# A helical minibinder against a pyridoxamine 5'-phosphate oxidase domain protein

The target is a Hyphomicrobiales protein containing a pyridoxamine 5'-phosphate oxidase N-terminal domain. Its binding site is mostly helical, with a hydrophobic stretch bordered by charged residues.

Target sequence: MNDKPSVLRETDEEARKQARILLHSARYAALAVIDPETGFPSVSRALTGTDIDGVPVILVSDLSAHTKALSRDPRASVLFGEPGKGDPLAHPRLSVQCNAERVDREHPLHERIRSRFLAHHPKAKLYIDFPDFCFFRLVPLVASLNGGFGKAFVLPGSDLMILSAANEVLVKEADAIVRELVSRRPT

Starting binder, 64 residues: MTEKENIKIVKEVSKEILKDPKGYTGKETKEELAEFVFRVLDRLNIELQEGKIDEDFFKYFKDF

Computed backbone of the complex, before any changes:
């Protein structure tokens, strides 16, 4: 009567897929940081995107409390997943412990992150280039997936990563499809 | 099973998107179309990492 699942086998493939979906489909997440004045957790909402390698990305103002906190202590946790109708604890969610890495305008990764973030959040064009805004890559260390129905998994951060070669193909196809759809629209 | 196979699958999904753009997109501006297309293909990329495309993927972009 051992009902423990085989660790890191069949359920891990499904868990990895569900975790990646929760992370990549999210428009925003709850972000927990360490308050530099009190040492307590401080939680707020942030818009989220992803880098090409699957790492979550946020765009934040230097004026925000969580930007100041992450500059002092890069440890963070991010909660992905929408509460649905009915019992909010029945809906899947992913909690990711991560280290924040600042990506300012001079960073070599800035343009690729900016381009992907705009694809996910087109309205960000209104402020994305303001001098007091920057990106953070929230590099995953470990994740806790609650898949609903009492199923919980612990995943290494590497399980959230995406192979870059497939992303290149998708970027080229996305651009082509958008051009074609735009060309078909009435003026 | 390679990059070529992934490219073929991506192109097949692209043709599905293009068959009924009003039914799938409902979007008019370049930015709205880009968001739709990018998010759908990102979801496809996730499916390809694990090697299976199922009904949940097609429901996702039809309901977007």
């Amino acid at each position: 009567m051992n009902d423990k699942p085989s660790v890191l086998r069949e359920t891990d493939e499904e868990a990895r897929k569900q975790a990646r979906i929760l992370l990549h489909s999210a428009r925003y997440a709850a972000l927990a940081v360490i308050d530099p004045e009190t040492g307590f957790p401080s939680v707020s909402r942030a818009l989220t995107g992803t880098d090409i390698d699957g790492v979550p990305v946020i765009l934040v103002s230097d004026l925000s409390a969580h930007t100041k906190a992450l500059s002092r202590d890069p440890r963070a946790s991010v909660l992905f997943g929408e509460p649905g109708k009915g019992d909010p604890l029945a809906h899947p969610r992913l909690s990711v412990q991560c280290n924040a890495e600042r990506v300012d305008r001079e960073h070599p990764l800035h343009e690729r992150i900016r381009s992907r973030f705009l694809a996910h959040h087109p309205k960000a064009k209104l402020y994305i280039d303001f001098p007091d805004f920057c990106f953070f890559r929230l590099v995953p260390l470990v994740a806790s997936l609650n898949g609903g129905f009492g199923k919980a998994f612990v995943l290494p951060g590497s399980d959230l990563m995406i192979l870059s070669a497939a992303n290149e193909v998708l970027v080229k196809e996305a651009d082509a499809i958008v051009r074609e759809l735009v060309s078909r629209r009435p003026t | 099973m390679t990059e070529k196979e992934n490219i073929k699958i991506v192109k097949e999904v692209s043709k599905e998107i293009l068959k009924d753009p009003k039914g799938y997109t409902g979007k008019e501006t370049k930015e709205e179309l880009a968001e739709f297309v990018f998010r759908v293909l990102d979801r496809l990329n996730i499916e390809l990492q694990e090697g299976k495309i199922d009904e949940d993927f097609f429901k996702y972009f039809k309901d977007f």

Binder helices 1 and 2 lay along the target's helix bearing Leu170, Ile177 and Leu181, and helix 2 also reached the target's Lys17, Arg20 and Arg116. Every structure and effect on binding here was computed, not measured. Each variant was compared with the baseline, the best design up to that point.

## The middle of helix 2

Leu41Ala was predicted to weaken binding. The binder's leucine had rested against the target's Leu170, Glu173 and Ala174, and alanine probably left a gap there. The variant could not be placed reliably, and the starting design remained the baseline.

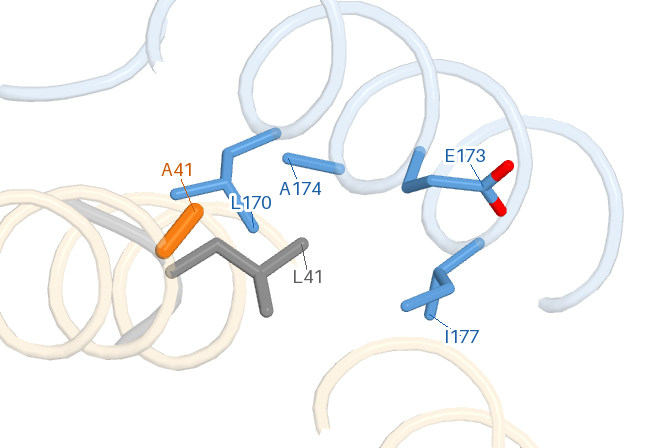
Leu41Ala near the target's Leu170, Glu173, Ala174 and Ile177, with the old side chain gray, the new one orange and target residues blue. The close-ups each come from a single predicted structure, whose polar contacts are dashed; the description keeps to bonds found in a majority of the models.

With Arg43Ala, predicted binding was much weaker, and the change was dropped. Arginine had leaned on the target's Ile21, perhaps covering it with its long aliphatic stem. The variant's position was uncertain, and that contact alone hardly explained so large a loss.

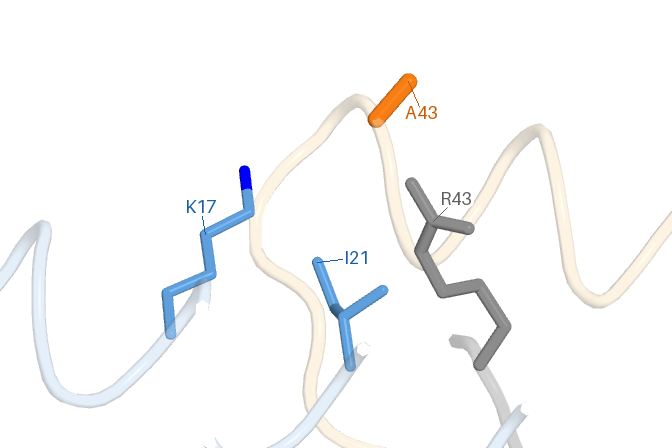
Arg43Ala, laid onto the baseline pose, with the target's Lys17 and Ile21.

Leu41Val was predicted to diminish binding and was discarded. Again, no dependable arrangement emerged. Valine is hydrophobic but shorter than leucine, so both substitutions suggested that reaching the target's Leu170 and Ala174 required leucine's length.

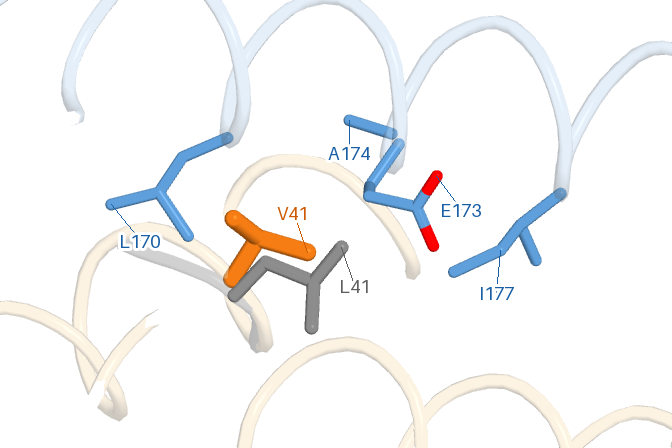
Leu41Val with the target's Leu170, Glu173, Ala174 and Ile177.

## The C-terminal end of helix 2

Glu50Ser was predicted to strengthen binding and became the baseline. Glutamate had formed salt bridges with the target's Arg16 and Arg20. Serine gave these up, stayed against the target's Lys17 and hydrogen-bonded to its Glu13, while binder Gln49 gained a hydrogen bond to the target's Met161 backbone. A small polar group may have fitted this mixed-charge patch better.

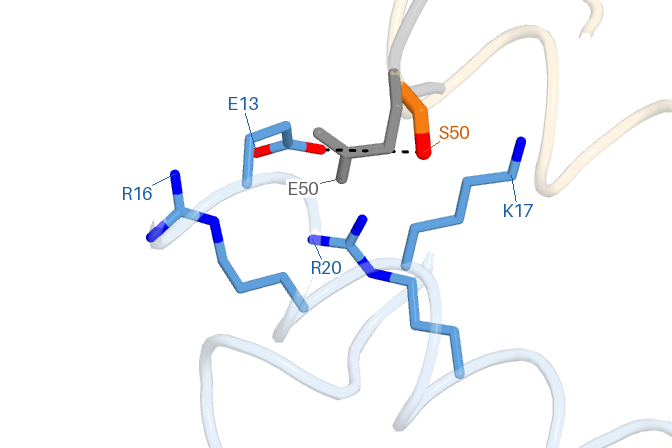
Glu50Ser with the target's Glu13, Arg16, Lys17 and Arg20.

Glu28Asn/Ile46Asn was predicted to be highly damaging, and neither change was kept. Binder Glu28 had made a backbone hydrogen bond with the target's Arg185, and Ile46 had nestled among the target's Arg20, Ile21 and His24. The variant had no trustworthy placement. Losing hydrophobic packing at 46 was a plausible cause, but the changes were not tested separately.

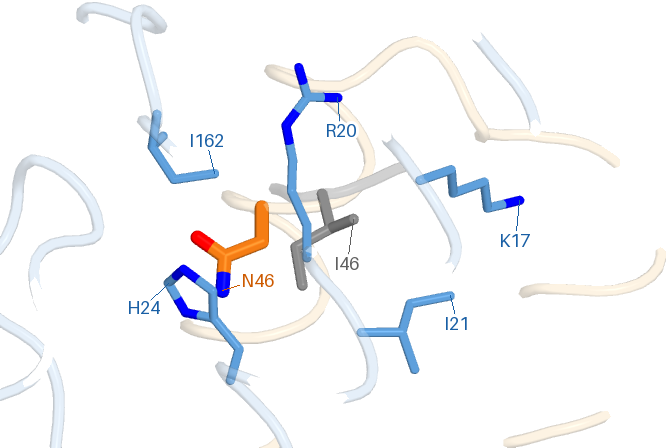
Ile46Asn, laid onto the baseline pose, with the target's Lys17, Arg20, Ile21, His24 and Ile162.

Ile46Leu reduced predicted binding, so isoleucine stayed. Leucine touched the same three target residues, and new contacts even appeared from binder Glu3 and Ser50. The contacts did not explain the loss, though isoleucine's shape may have fitted more closely.

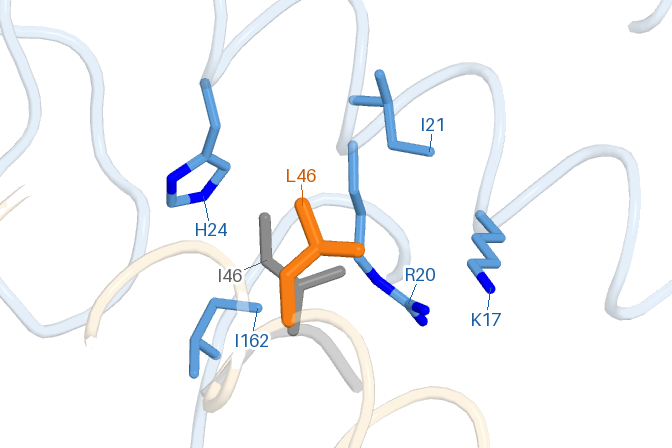
Ile46Leu with the target's Lys17, Arg20, Ile21, His24 and Ile162.

## Helix 1 and the start of helix 2

Asn6Lys/Glu12Lys improved predicted binding, and both changes joined the baseline. Binder position 6 went from grazing the target's Ser164 to grazing its Ala166 as well, while position 12 made no lasting contact either way. Binder Glu3 gained contacts with the target's Ser164 and Ala165, although Gln49 lost its hydrogen bonds to the target backbone. The benefit may have been indirect and could not be assigned to either lysine.

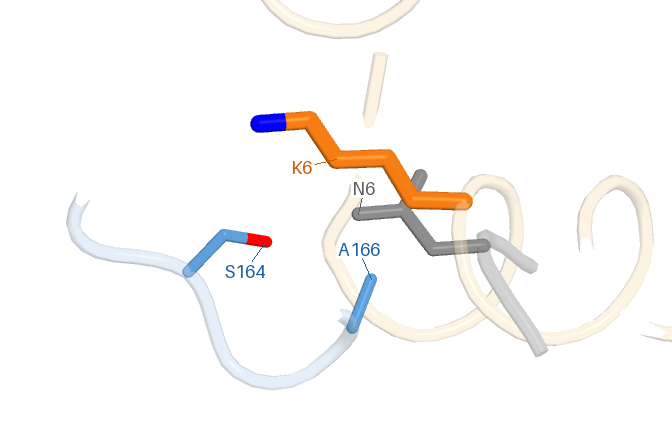
Asn6Lys with the target's Ser164 and Ala166.

Leu33Met/Glu35Gln was predicted to be tolerated, with essentially unchanged binding, and was not adopted. Methionine kept leucine's contact with the target's Leu181 but lost Val182. Glutamine traded a salt bridge to the target's Arg27 for packing against Ala119 and Pro122. Both changes may have been neutral, or their effects may have cancelled.

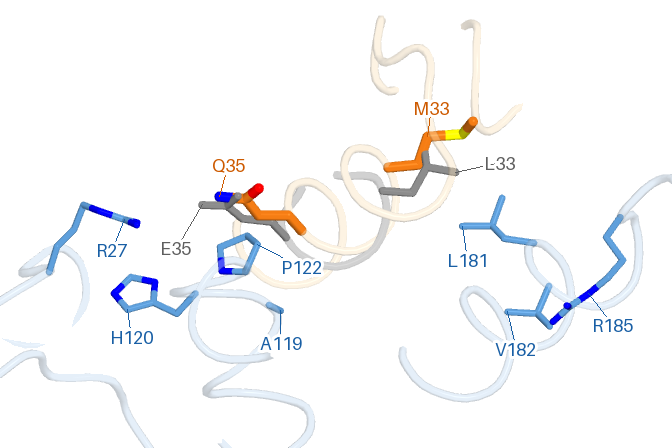
Leu33Met/Glu35Gln with the target's Arg27, Ala119, Pro122, Leu181 and Val182.

## Polar positions along helix 2

Asn45Met was predicted to weaken binding and was set aside. Asparagine had hydrogen-bonded to the target's Asn167 and touched Leu170. Methionine lost that bond while spreading over the target's Ile162, Ala166 and Leu170, so extra hydrophobic contact apparently did not make it a better fit.

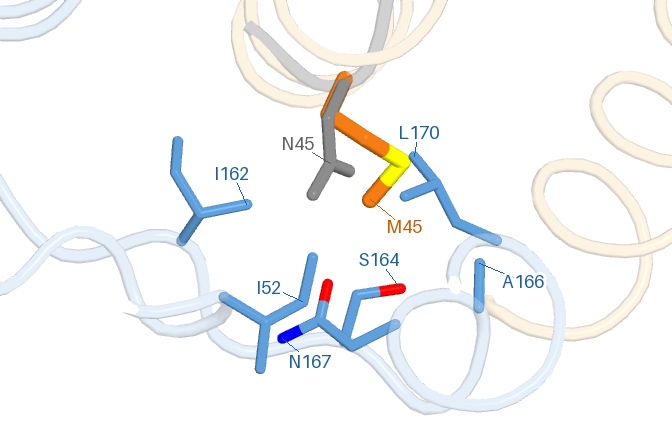
Asn45Met with the target's Ile162, Ala166, Asn167 and Leu170.

Predicted binding was weaker with Asp42Val, leaving the baseline in place. Aspartate had made a salt bridge with the target's Arg116 and a hydrogen bond with His120. Valine could make neither and lay against the target's His24. This basic patch seemed to prefer an acidic partner.

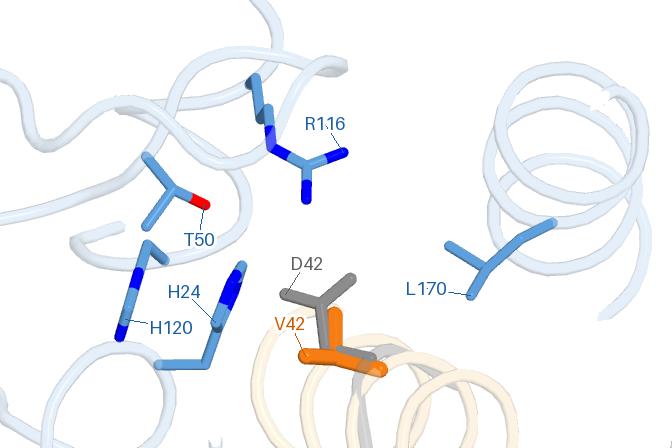
Asp42Val with the target's His24, Arg116 and His120.

Ser50Val was predicted to diminish binding sharply, so serine was retained. Serine had been touching the target's Glu13, whereas valine touched Lys17, and binder Arg39 lost its hold on the target's His120. A branched, nonpolar group probably suited these charged surroundings poorly, and valine is also unfavorable in helices.

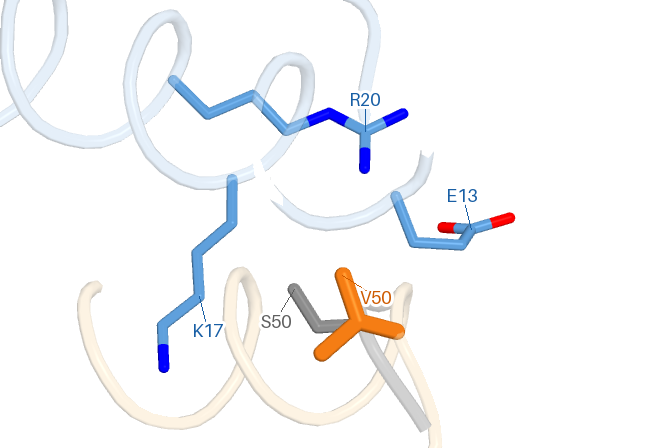
Ser50Val with the target's Glu13, Lys17 and Arg20.

Glu35Lys was predicted to boost binding greatly and was carried forward. It replaced a salt bridge to the target's Arg27 with a nearby like charge. Binder Arg39 meanwhile lost its own like-charge approach to Arg27, along with its contacts to the target's His120. That rearrangement may have mattered, but the contacts offered no clear explanation for the gain.

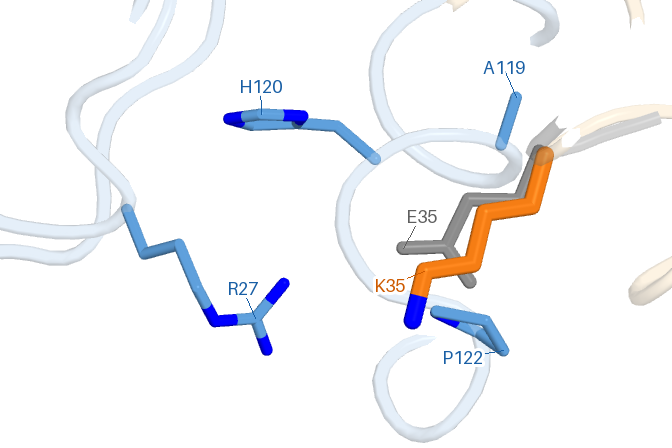
Glu35Lys with the target's Arg27, Ala119, His120 and Pro122.

Asn45Trp was predicted to be damaging and was not kept. Tryptophan preserved asparagine's contacts, including a hydrogen bond to the target's Asn167, and added Ala166. However, binder Glu3 and Ile7 lost contacts around the target's Ser164 and Ala165. Since methionine had also fared worse, size looked a likelier problem than hydrogen bonding alone.

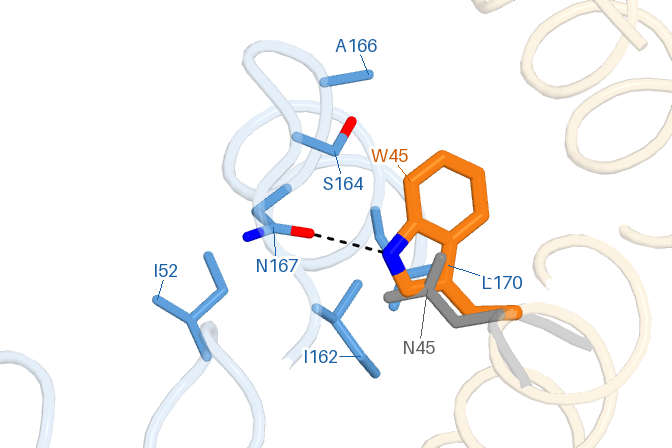
Asn45Trp with the target's Ile162, Ala166, Asn167 and Leu170.

## The N-terminal half of helix 2

Ala34Asn lowered predicted binding, and alanine remained. Both side chains sat against the target's Val178, with no contacts gained or lost. A larger, polar amide was presumably a poorer neighbor for that hydrophobic residue.

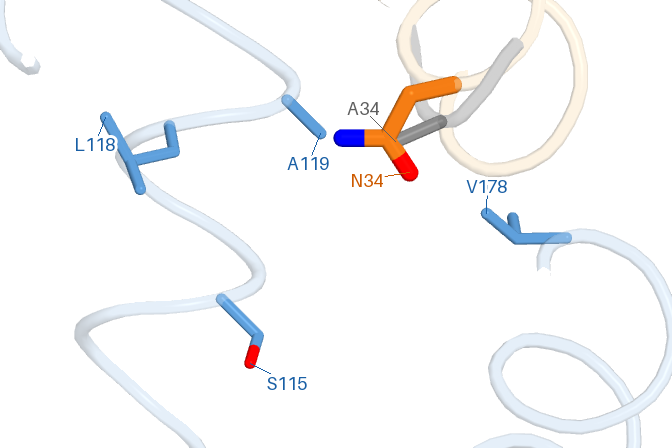
Ala34Asn with the target's Ser115, Leu118, Ala119 and Val178.

With Arg39Ala, predicted binding was reduced, and the baseline stood. Arginine had only brushed the target's His24, and alanine made no persistent contact. Elsewhere, binder Gln49 lost the target's Arg20 while Lys30 gained its Val178. These shifts left the loss largely unexplained.

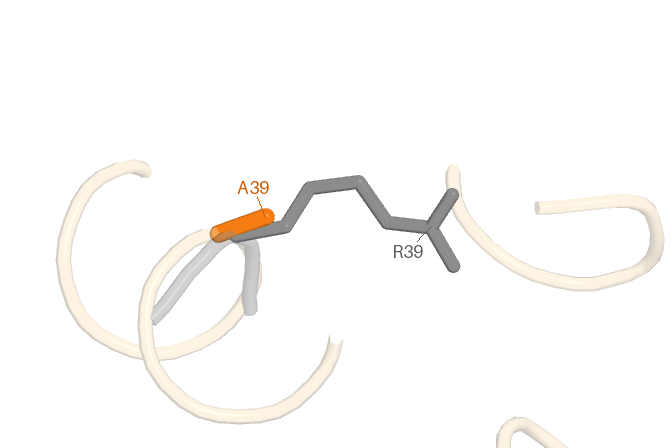
Arg39Ala, with no target residue close enough to be drawn.

## The whole interface

The best design carried Asn6Lys/Glu12Lys/Glu35Lys/Glu50Ser. Its predicted binding was much stronger than the starting design's, and its interface was modelled with confidence.

Final sequence: MTEKEKIKIVKKVSKEILKDPKGYTGKETKEELAKFVFRVLDRLNIELQSGKIDEDFFKYFKDF

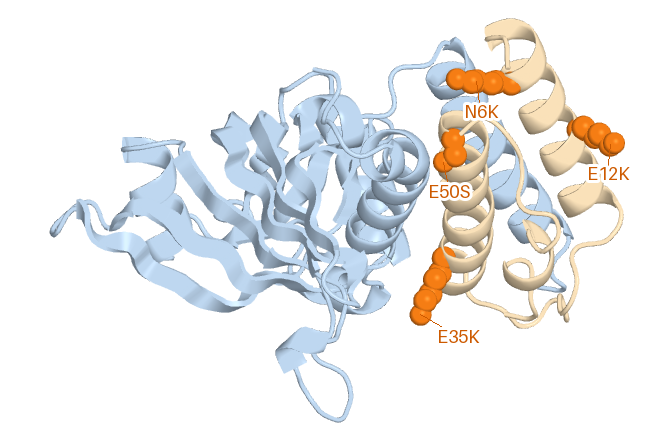
The final complex, with the target pale blue, the binder pale orange and side chains that differ from the start as orange spheres.

The predictions favored a closely fitted hydrophobic core: binder Leu41 against the target's Leu170 and Ala174, small Ala34 against Val178, and Ile46 beside Ile21 and His24. Binder Ile7, Val10, Ile17, Leu18, Val37 and Phe38 added packing but were never varied.

Around that core, they favored an acid at binder position 42 facing the target's Arg116, a compact asparagine at 45 facing Asn167, and a small polar serine at 50. They also preferred arginines at binder positions 39 and 43, lysine at 35, and the lysine pair at 6 and 12, for less evident reasons.

The changes to avoid, by these predictions, were shortening binder Leu41 or either arginine, reshaping Ile46, enlarging positions 34 or 45, and placing valine at 42 or 50. Salt bridges were an unreliable guide, since replacing the glutamates at 35 and 50 removed them yet improved predicted binding.